A minibinder against thiamine-phosphate synthase

The target is thiamine-phosphate synthase from Pseudomonas syringae pv. tomato: MKLRGLYAITDSQLLTGKFLSYVEAALDGGVTLLQYRDKTGDDSRRLREATELLKLCERYKTRLIINDDAELAARLGVGVHLGQTDGSLPDARALLGHKAIVGATCHGQLELAEQAKADGATYVAFGRFFNSQTKPGAPAVPLDLIAQVRARVHLPIAVIGGITLENAPQLVEHGADLLAVVHGLFGAETPQEVTRRAKAFMALL

The starting binder has 73 residues: SLNLSDEERAAYLRRLDELRDEFKDIYAEIVLELVAENDFSEPGSEPEQVLRELFALQGAFHDAYMAARRAVQ

In silico complex, binder last:
Amino acid sequence: MKLRGLYAITDSQLLTGKFLSYVEAALDGGVTLLQYRDKTGDDSRRLREATELLKLCERYKTRLIINDDAELAARLGVGVHLGQTDGSLPDARALLGHKAIVGATCHGQLELAEQAKADGATYVAFGRFFNSQTKPGAPAVPLDLIAQVRARVHLPIAVIGGITLENAPQLVEHGADLLAVVHGLFGAETPQEVTRRAKAFMALL
Amino acid sequence: SLNLSDEERAAYLRRLDELRDEFKDIYAEIVLELVAENDFSEPGSEPEQVLRELFALQGAFHDAYMAARRAVQ
């Protein structure tokens, strides 16, 4: 399986009052993956929001990914993204089955990506590449890590952290497959601008 | 334990994994249908209860699958 495209990631605070309208606008722009990321911890709201997103993703042929919560992912029959402290990757693979997308946070470490591949990950994720408080084009993780991972780990490579339309081309040039974007997409002032940005990101891939 | 060659053991394990994947495919289709046709806005609603029962079935399947795998290994 080869994953390539825009990987939109929700943020409950950024999307307050505009959650479904902004997410739908992003999906209309051709988003490949959507990650539901909620840090509030209200299980009832998380189930409600995740089912609403599943409905939207089905209409737009976008794959839904649940952040951190393999049980919720299993409940809804969708994929999961796991950080280094979010439980066992092999256990999530066994729980979710062979076809499920299982992503792994690898920070800036090639060795974590090698381990994630061995543990059954579908893609490996690296970041943060750009700090919102730093000058544009000054990445925290070195760009040549992408090429090193591509040469050693034959899985799709997701990149995250401060990605905008201005800085994304250099990540793609170095071999990124998935652009994981939060504020660079959803920080737009209108749904129409969200759609325009999503299309522009997809055109880079 | 079953009197299986390494090759026969691998074949049984492969068939168990195929069964799990078929179950997961069908489960996901059912959940999509449930979600597409129902409203989950109310906690404890009938669609939420159905989803809870479906997930309980998935859990039981997973436990049985893991036990069967251990028995073949």

The site spans three helical stretches of the target, Leu47 to Glu58, Ala74 to Leu76 and Arg93 to Leu96, along with the loop residues Gly77 and Gly97 to Lys99. The binder lays two helices across it, combining nonpolar packing with hydrogen bonds to the target's backbone. All structures and effects described here are computed predictions, not measurements.

1. Let's talk about Tyr27Ile with Leu32Val. The pair slightly helps predicted binding. On the binder's first helix, Ile27 gives up the tyrosine's packing and backbone hydrogen bond with target Arg75, while Val32 reaches target Glu58 but no longer Leu54. The second helix may compensate, as binder Gln58 picks up both interactions with Arg75 and binder Phe55 meets target Leu47. This mutant becomes the parent sequence.

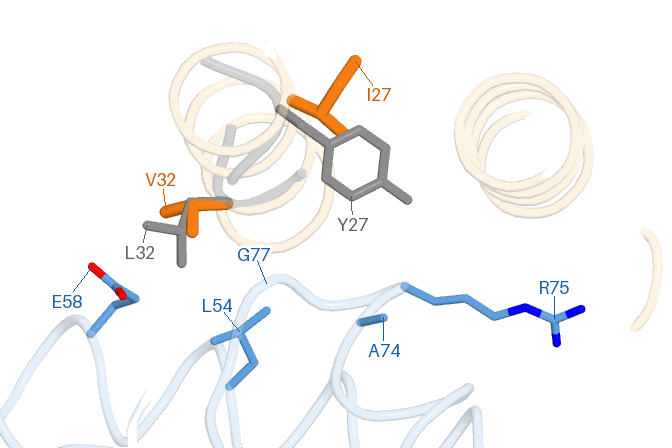
Leu32Val and Tyr27Ile, with old side chains in gray, new ones in orange, and target residues including Leu54, Glu58 and Arg75 in blue. In every panel, a dashed line is a polar contact in that particular model; only those that persist from model to model count as bonds in the text.

2. If we introduce Val35Leu, Pro43Thr and His62Tyr, the prediction is far looser binding. No reliable complex emerges. In the parent sequence, Val35 nestles against target Thr51, Leu54 and Lys55, loop residue Pro43 grazes target Ser44, and His62 rests on target Leu95. A longer leucine may crowd the valine's patch, but the three effects cannot be separated.

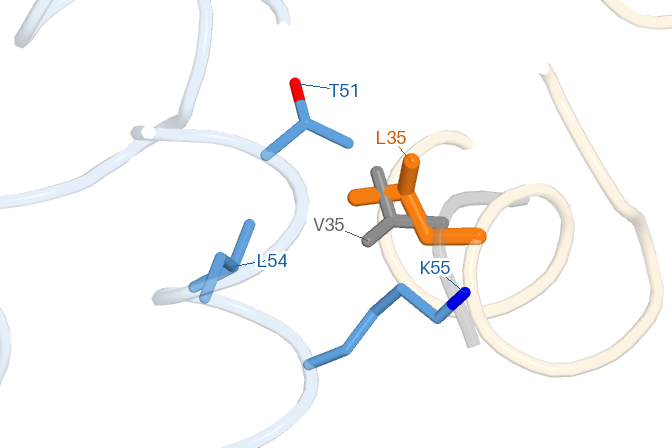
Val35Leu beside target Thr51, Leu54 and Lys55.

3. In this binder, combining Arg20Asn, Ala36Thr and Glu48Leu sharply reduces predicted binding. The mutant cannot be placed with confidence. Binder Arg20 had lain against target Gly97, whereas Ala36 and Glu48 only skimmed the target. Asparagine's shorter reach is one plausible cause, though no change is tested alone.

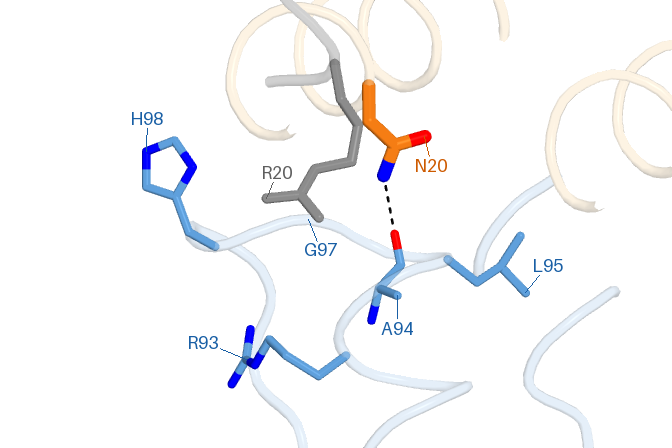
Arg20Asn near target Ala94, Gly97 and His98.

4. The model output for Val31Tyr with His62Phe is severely impaired binding. The binder's position becomes uncertain. Its Val31 had packed against target Leu76, and its His62 against target Leu95. A tyrosine ring may be too bulky for the space valine fills, although the phenylalanine could also contribute.

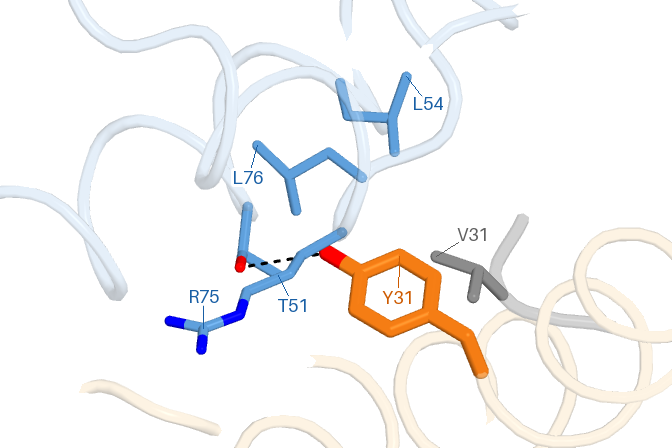
Val31Tyr with target Thr51, Leu54, Arg75 and Leu76.

5. Here is the call for Ala28Arg with Val32Ala: predicted binding is slightly up. Binder Ala28 hardly reached target Gly77, but arginine lies against it and hydrogen-bonds to its backbone, which glycine leaves accessible. That gain plausibly outweighs the loss of packing between binder position 32 and target Glu58, and of the bond from binder Gln58 to target Ala74. Both changes enter the parent sequence.

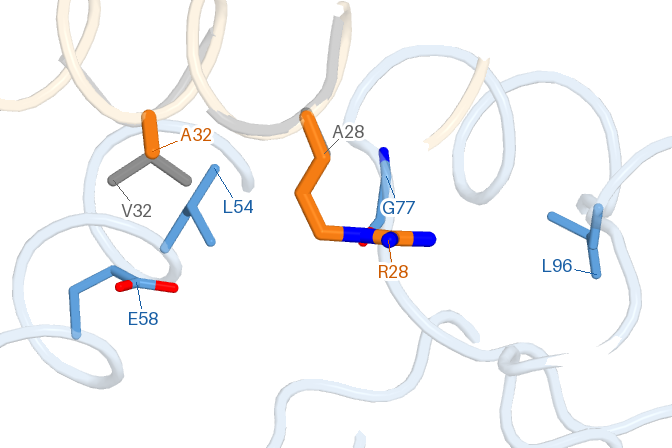
Ala28Arg and Val32Ala with target Leu54, Glu58, Gly77 and Leu96.

6. Under Lys24Met and Ser45Gly, the computed affinity hardly moves. Methionine preserves the lysine's packing against target Leu96 but cannot donate its hydrogen bond to the backbone of target Leu95. New bonds from binder Arg20 and Asp21 to target Ala94 and His98 may offset this. Binder position 45, in a loop, stays clear of the target. Neither change is kept.

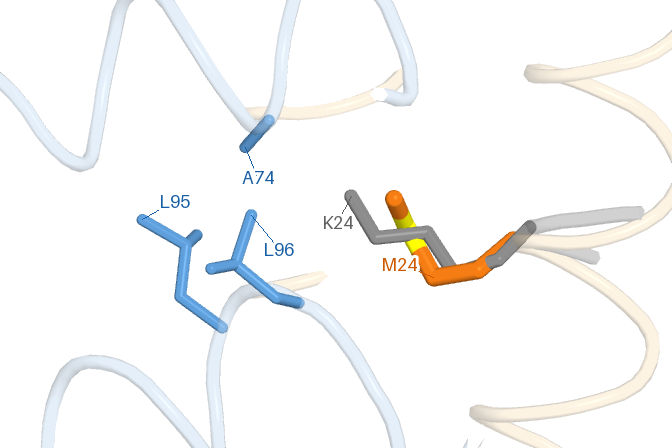
Lys24Met beside target Ala74, Leu95 and Leu96.

7. Consider Ile27Tyr with Ser45Gly. The pair hurts predicted binding. Tyrosine recovers the hydrogen bond to the backbone of target Arg75 and packs against Arg75 and Gly77. However, binder Gln58 loses its own bond to Arg75, and binder Phe55 leaves target Leu47 and Leu76. Those losses, or a more flexible binder loop at Gly45, may explain the decline. The parent sequence stands.

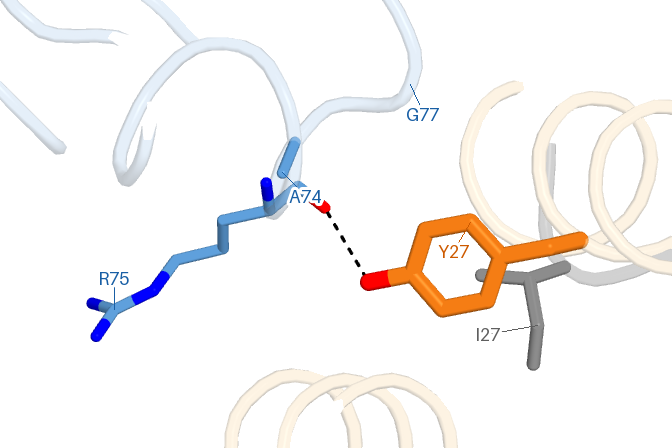
Ile27Tyr with target Ala74, Arg75 and Gly77.

8. If we introduce Phe55Ser and Gln58Glu, we can expect much looser binding. The modelled placement is unreliable. Binder Phe55 had covered target Leu47, Arg75 and Leu76, a surface serine is too small and polar to span. Binder Gln58 had bonded to the backbone of target Arg75, and glutamate lacks its hydrogen-bond donor. Either change could unseat the second helix.

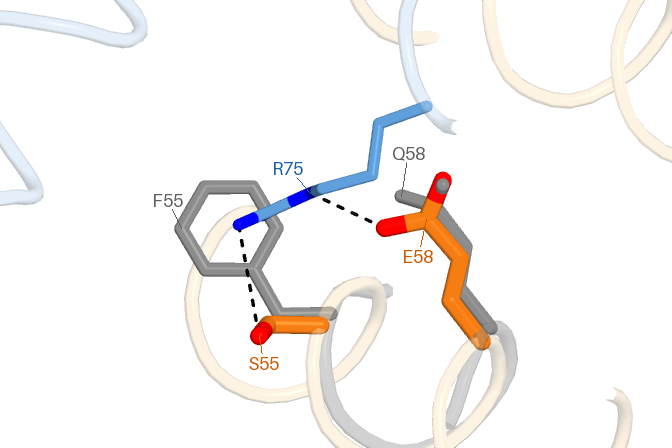
Phe55Ser and Gln58Glu with target Arg75, the old binder overlaid on the new pose.

9. In this binder, the combination of Lys24Met, Ile27Tyr and Glu46Pro boosts predicted binding. Met24 keeps the contact with target Leu96 and drops the bond to Leu95. Tyr27 takes over the packing and backbone bond at target Arg75 from binder Gln58, which shifts to target Ala74, and this time binder Phe55 holds its contacts. Position 46 makes no lasting target contact before or after, but proline may steady the start of the second helix. Since the other two changes brought no gain alongside Ser45Gly, the benefit could come from Pro46, from keeping Ser45 or from the combination. All three join the parent sequence.

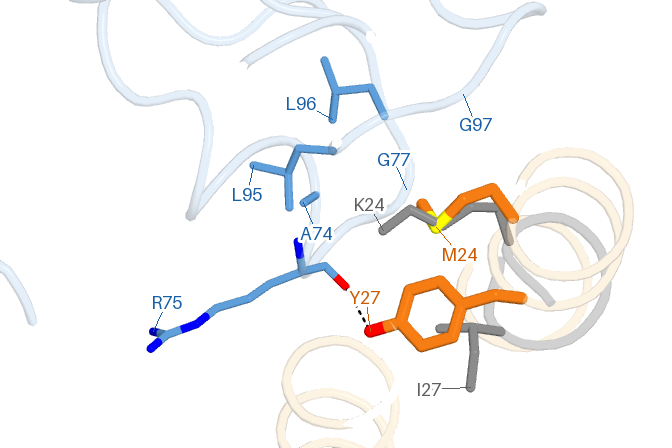
Lys24Met and Ile27Tyr near target Arg75, Gly77, Leu95 and Leu96.

10. For Arg20Lys, Ala36Glu and His62Phe, the model gives impaired binding. Lys20 retains the backbone bond to target Ala94 but leaves Gly97, and Phe62 adds target Ala94 to the histidine's contact with Leu95. Where alanine made only glancing contact, Glu36 gains a bond from its backbone to target Lys55, yet puts a negative charge beside target Glu58. Repulsion is a reasonable explanation, and binder Val35 also slips off target Thr51. The mutant is set aside, but its staying docked with Phe62 points toward Val31Tyr as the larger problem in mutant 4.

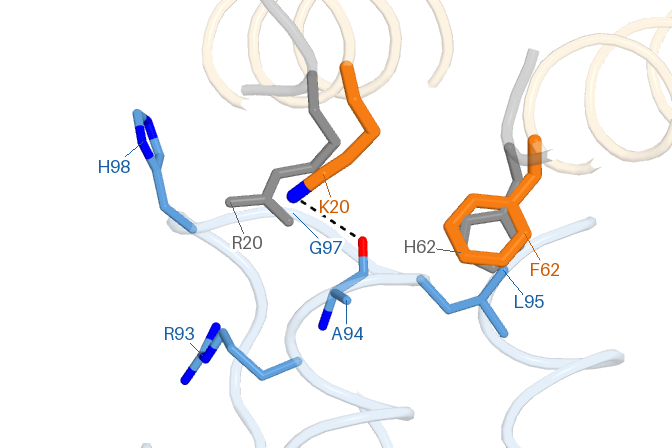
Arg20Lys and His62Phe near target Ala94, Leu95 and Gly97.

11. The call for Arg28Lys, Glu29Lys and Tyr65Phe is that predicted binding stays about flat. Lys28 still lies against target Gly77, though without the arginine's hydrogen bond, so reaching this spot may matter more than bonding to it. Binder position 29 stays off the interface, and Phe65 only brushes target Ala94, where tyrosine packed. The parent sequence is retained.

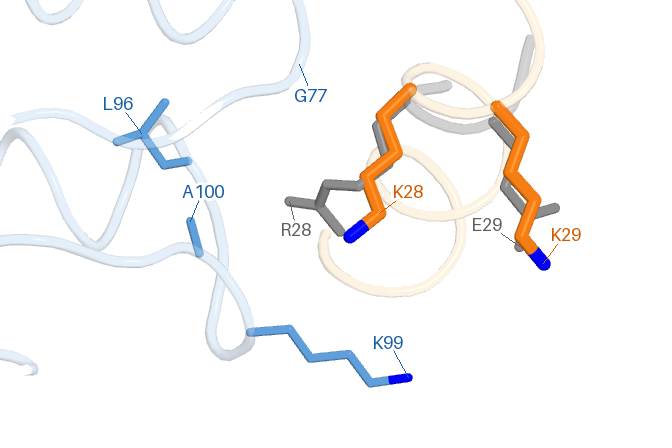
Arg28Lys and Glu29Lys with target Gly77, Leu96, Lys99 and Ala100.

12. Under Arg20Ile and Tyr65Met, the modelled affinity moves downward. Isoleucine forfeits the arginine's backbone bond to target Ala94 and most of its contact with Gly97, while methionine loses the tyrosine's packing against Ala94. Both helices thus seem to loosen their hold on one end of the site, and neither change is carried forward.

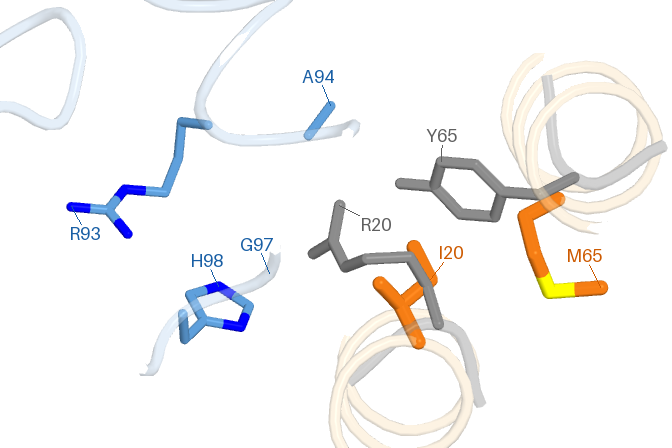
Arg20Ile and Tyr65Met with target Arg93, Ala94, Gly97 and His98.

13. Let's talk about Arg28Asp with Gln58Glu. Together they badly hurt predicted binding. No dependable arrangement is found. Aspartate is probably too short to replace the arginine's contact with target Gly77, and glutamate puts a charge where neutral Gln58 met target Ala74. Gln58Glu also appears in mutant 8, which makes it suspect without isolating it.

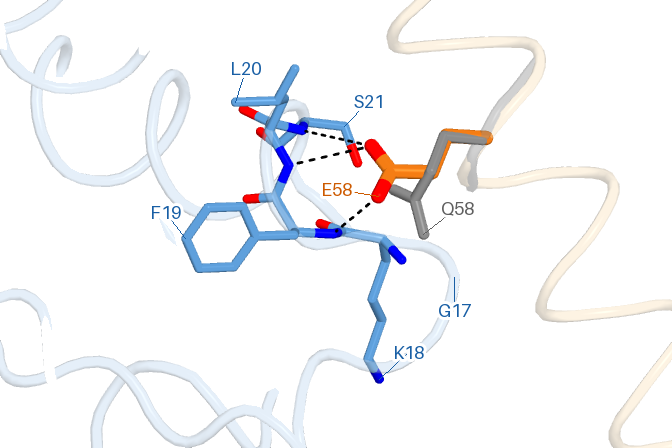
Gln58Glu with target Gly17 to Ser21, the old binder overlaid on the new pose.

14. If we introduce Tyr27Gln and Asn38Asp, what the model shows is looser binding. Glutamine keeps the backbone bond to target Arg75 but lacks the ring's packing. In the binder's loop, Asp38 trades a hydrogen bond from its backbone to target Lys55 for a salt bridge. The charge pair apparently does not repay these losses, and the parent sequence stays.

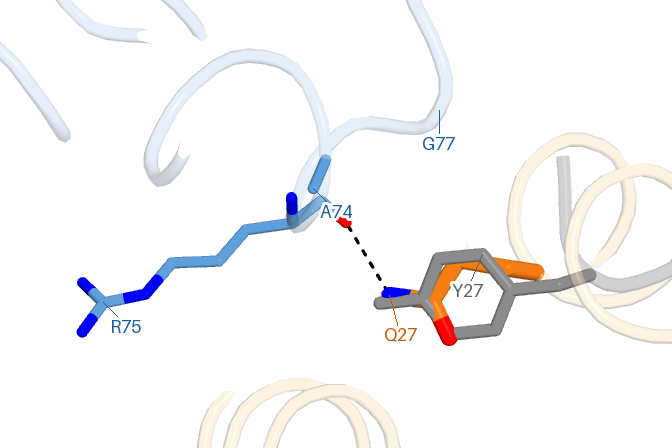
Tyr27Gln beside target Ala74, Arg75 and Gly77.

15. In this binder, Asp25Glu with His62Tyr leaves predicted binding essentially unaltered. Glu25 still touches target Lys99 but loses the aspartate's salt bridge, and Tyr62 rests on target Leu95 as histidine did. This tolerance suggests that Val35Leu or Pro43Thr drove the decline in mutant 2, although that mutant had a different parent sequence. Neither change is adopted.

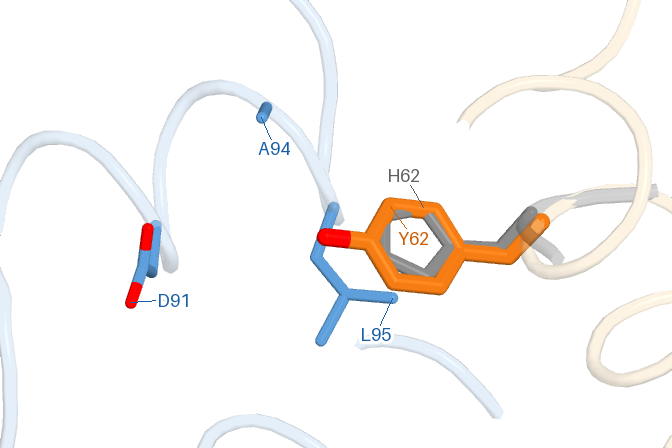
His62Tyr with target Asp91, Ala94 and Leu95.

The best design overall is mutant 9, which has a confidently modelled interface and is predicted to bind far better than the start. It carries Lys24Met, Ala28Arg, Leu32Ala and Glu46Pro, with Tyr27 restored.

Its sequence is: SLNLSDEERAAYLRRLDELRDEFMDIYREIVAELVAENDFSEPGSPPEQVLRELFALQGAFHDAYMAARRAVQ

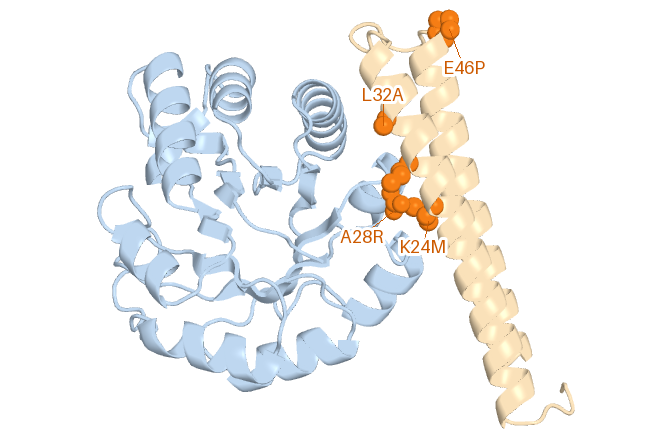
The whole final complex, with the target in pale blue, the binder in pale orange and side chains that differ from the start as orange spheres.

The predictions favor a binder that reaches the target's backbone with long side chains and covers its leucines with nonpolar ones. On the first helix, that means Arg20 at target Ala94 and Gly97, Asp21 at target His98, and arginine or perhaps lysine at position 28 against target Gly77. Tyr27 at target Arg75 and Met24 at target Leu96 are favored in company with Pro46. Compact residues suit the rest of this helix: Val31 on target Leu76, Ala32 by target Glu58, and Val35 among target Thr51, Leu54 and Lys55, followed by Asn38 in the binder's loop. On the second helix, the predictions favor Phe55 across target Leu47, Arg75 and Leu76, a neutral Gln58, and rings at positions 62 and 65 beside target Leu95 and Ala94.

They disfavor larger side chains at binder positions 31 and 35, shorter ones at 20, a small polar residue at 55, and acids at 28, 36 and 58. Each of these cautions is inferred from mutants carrying more than one change.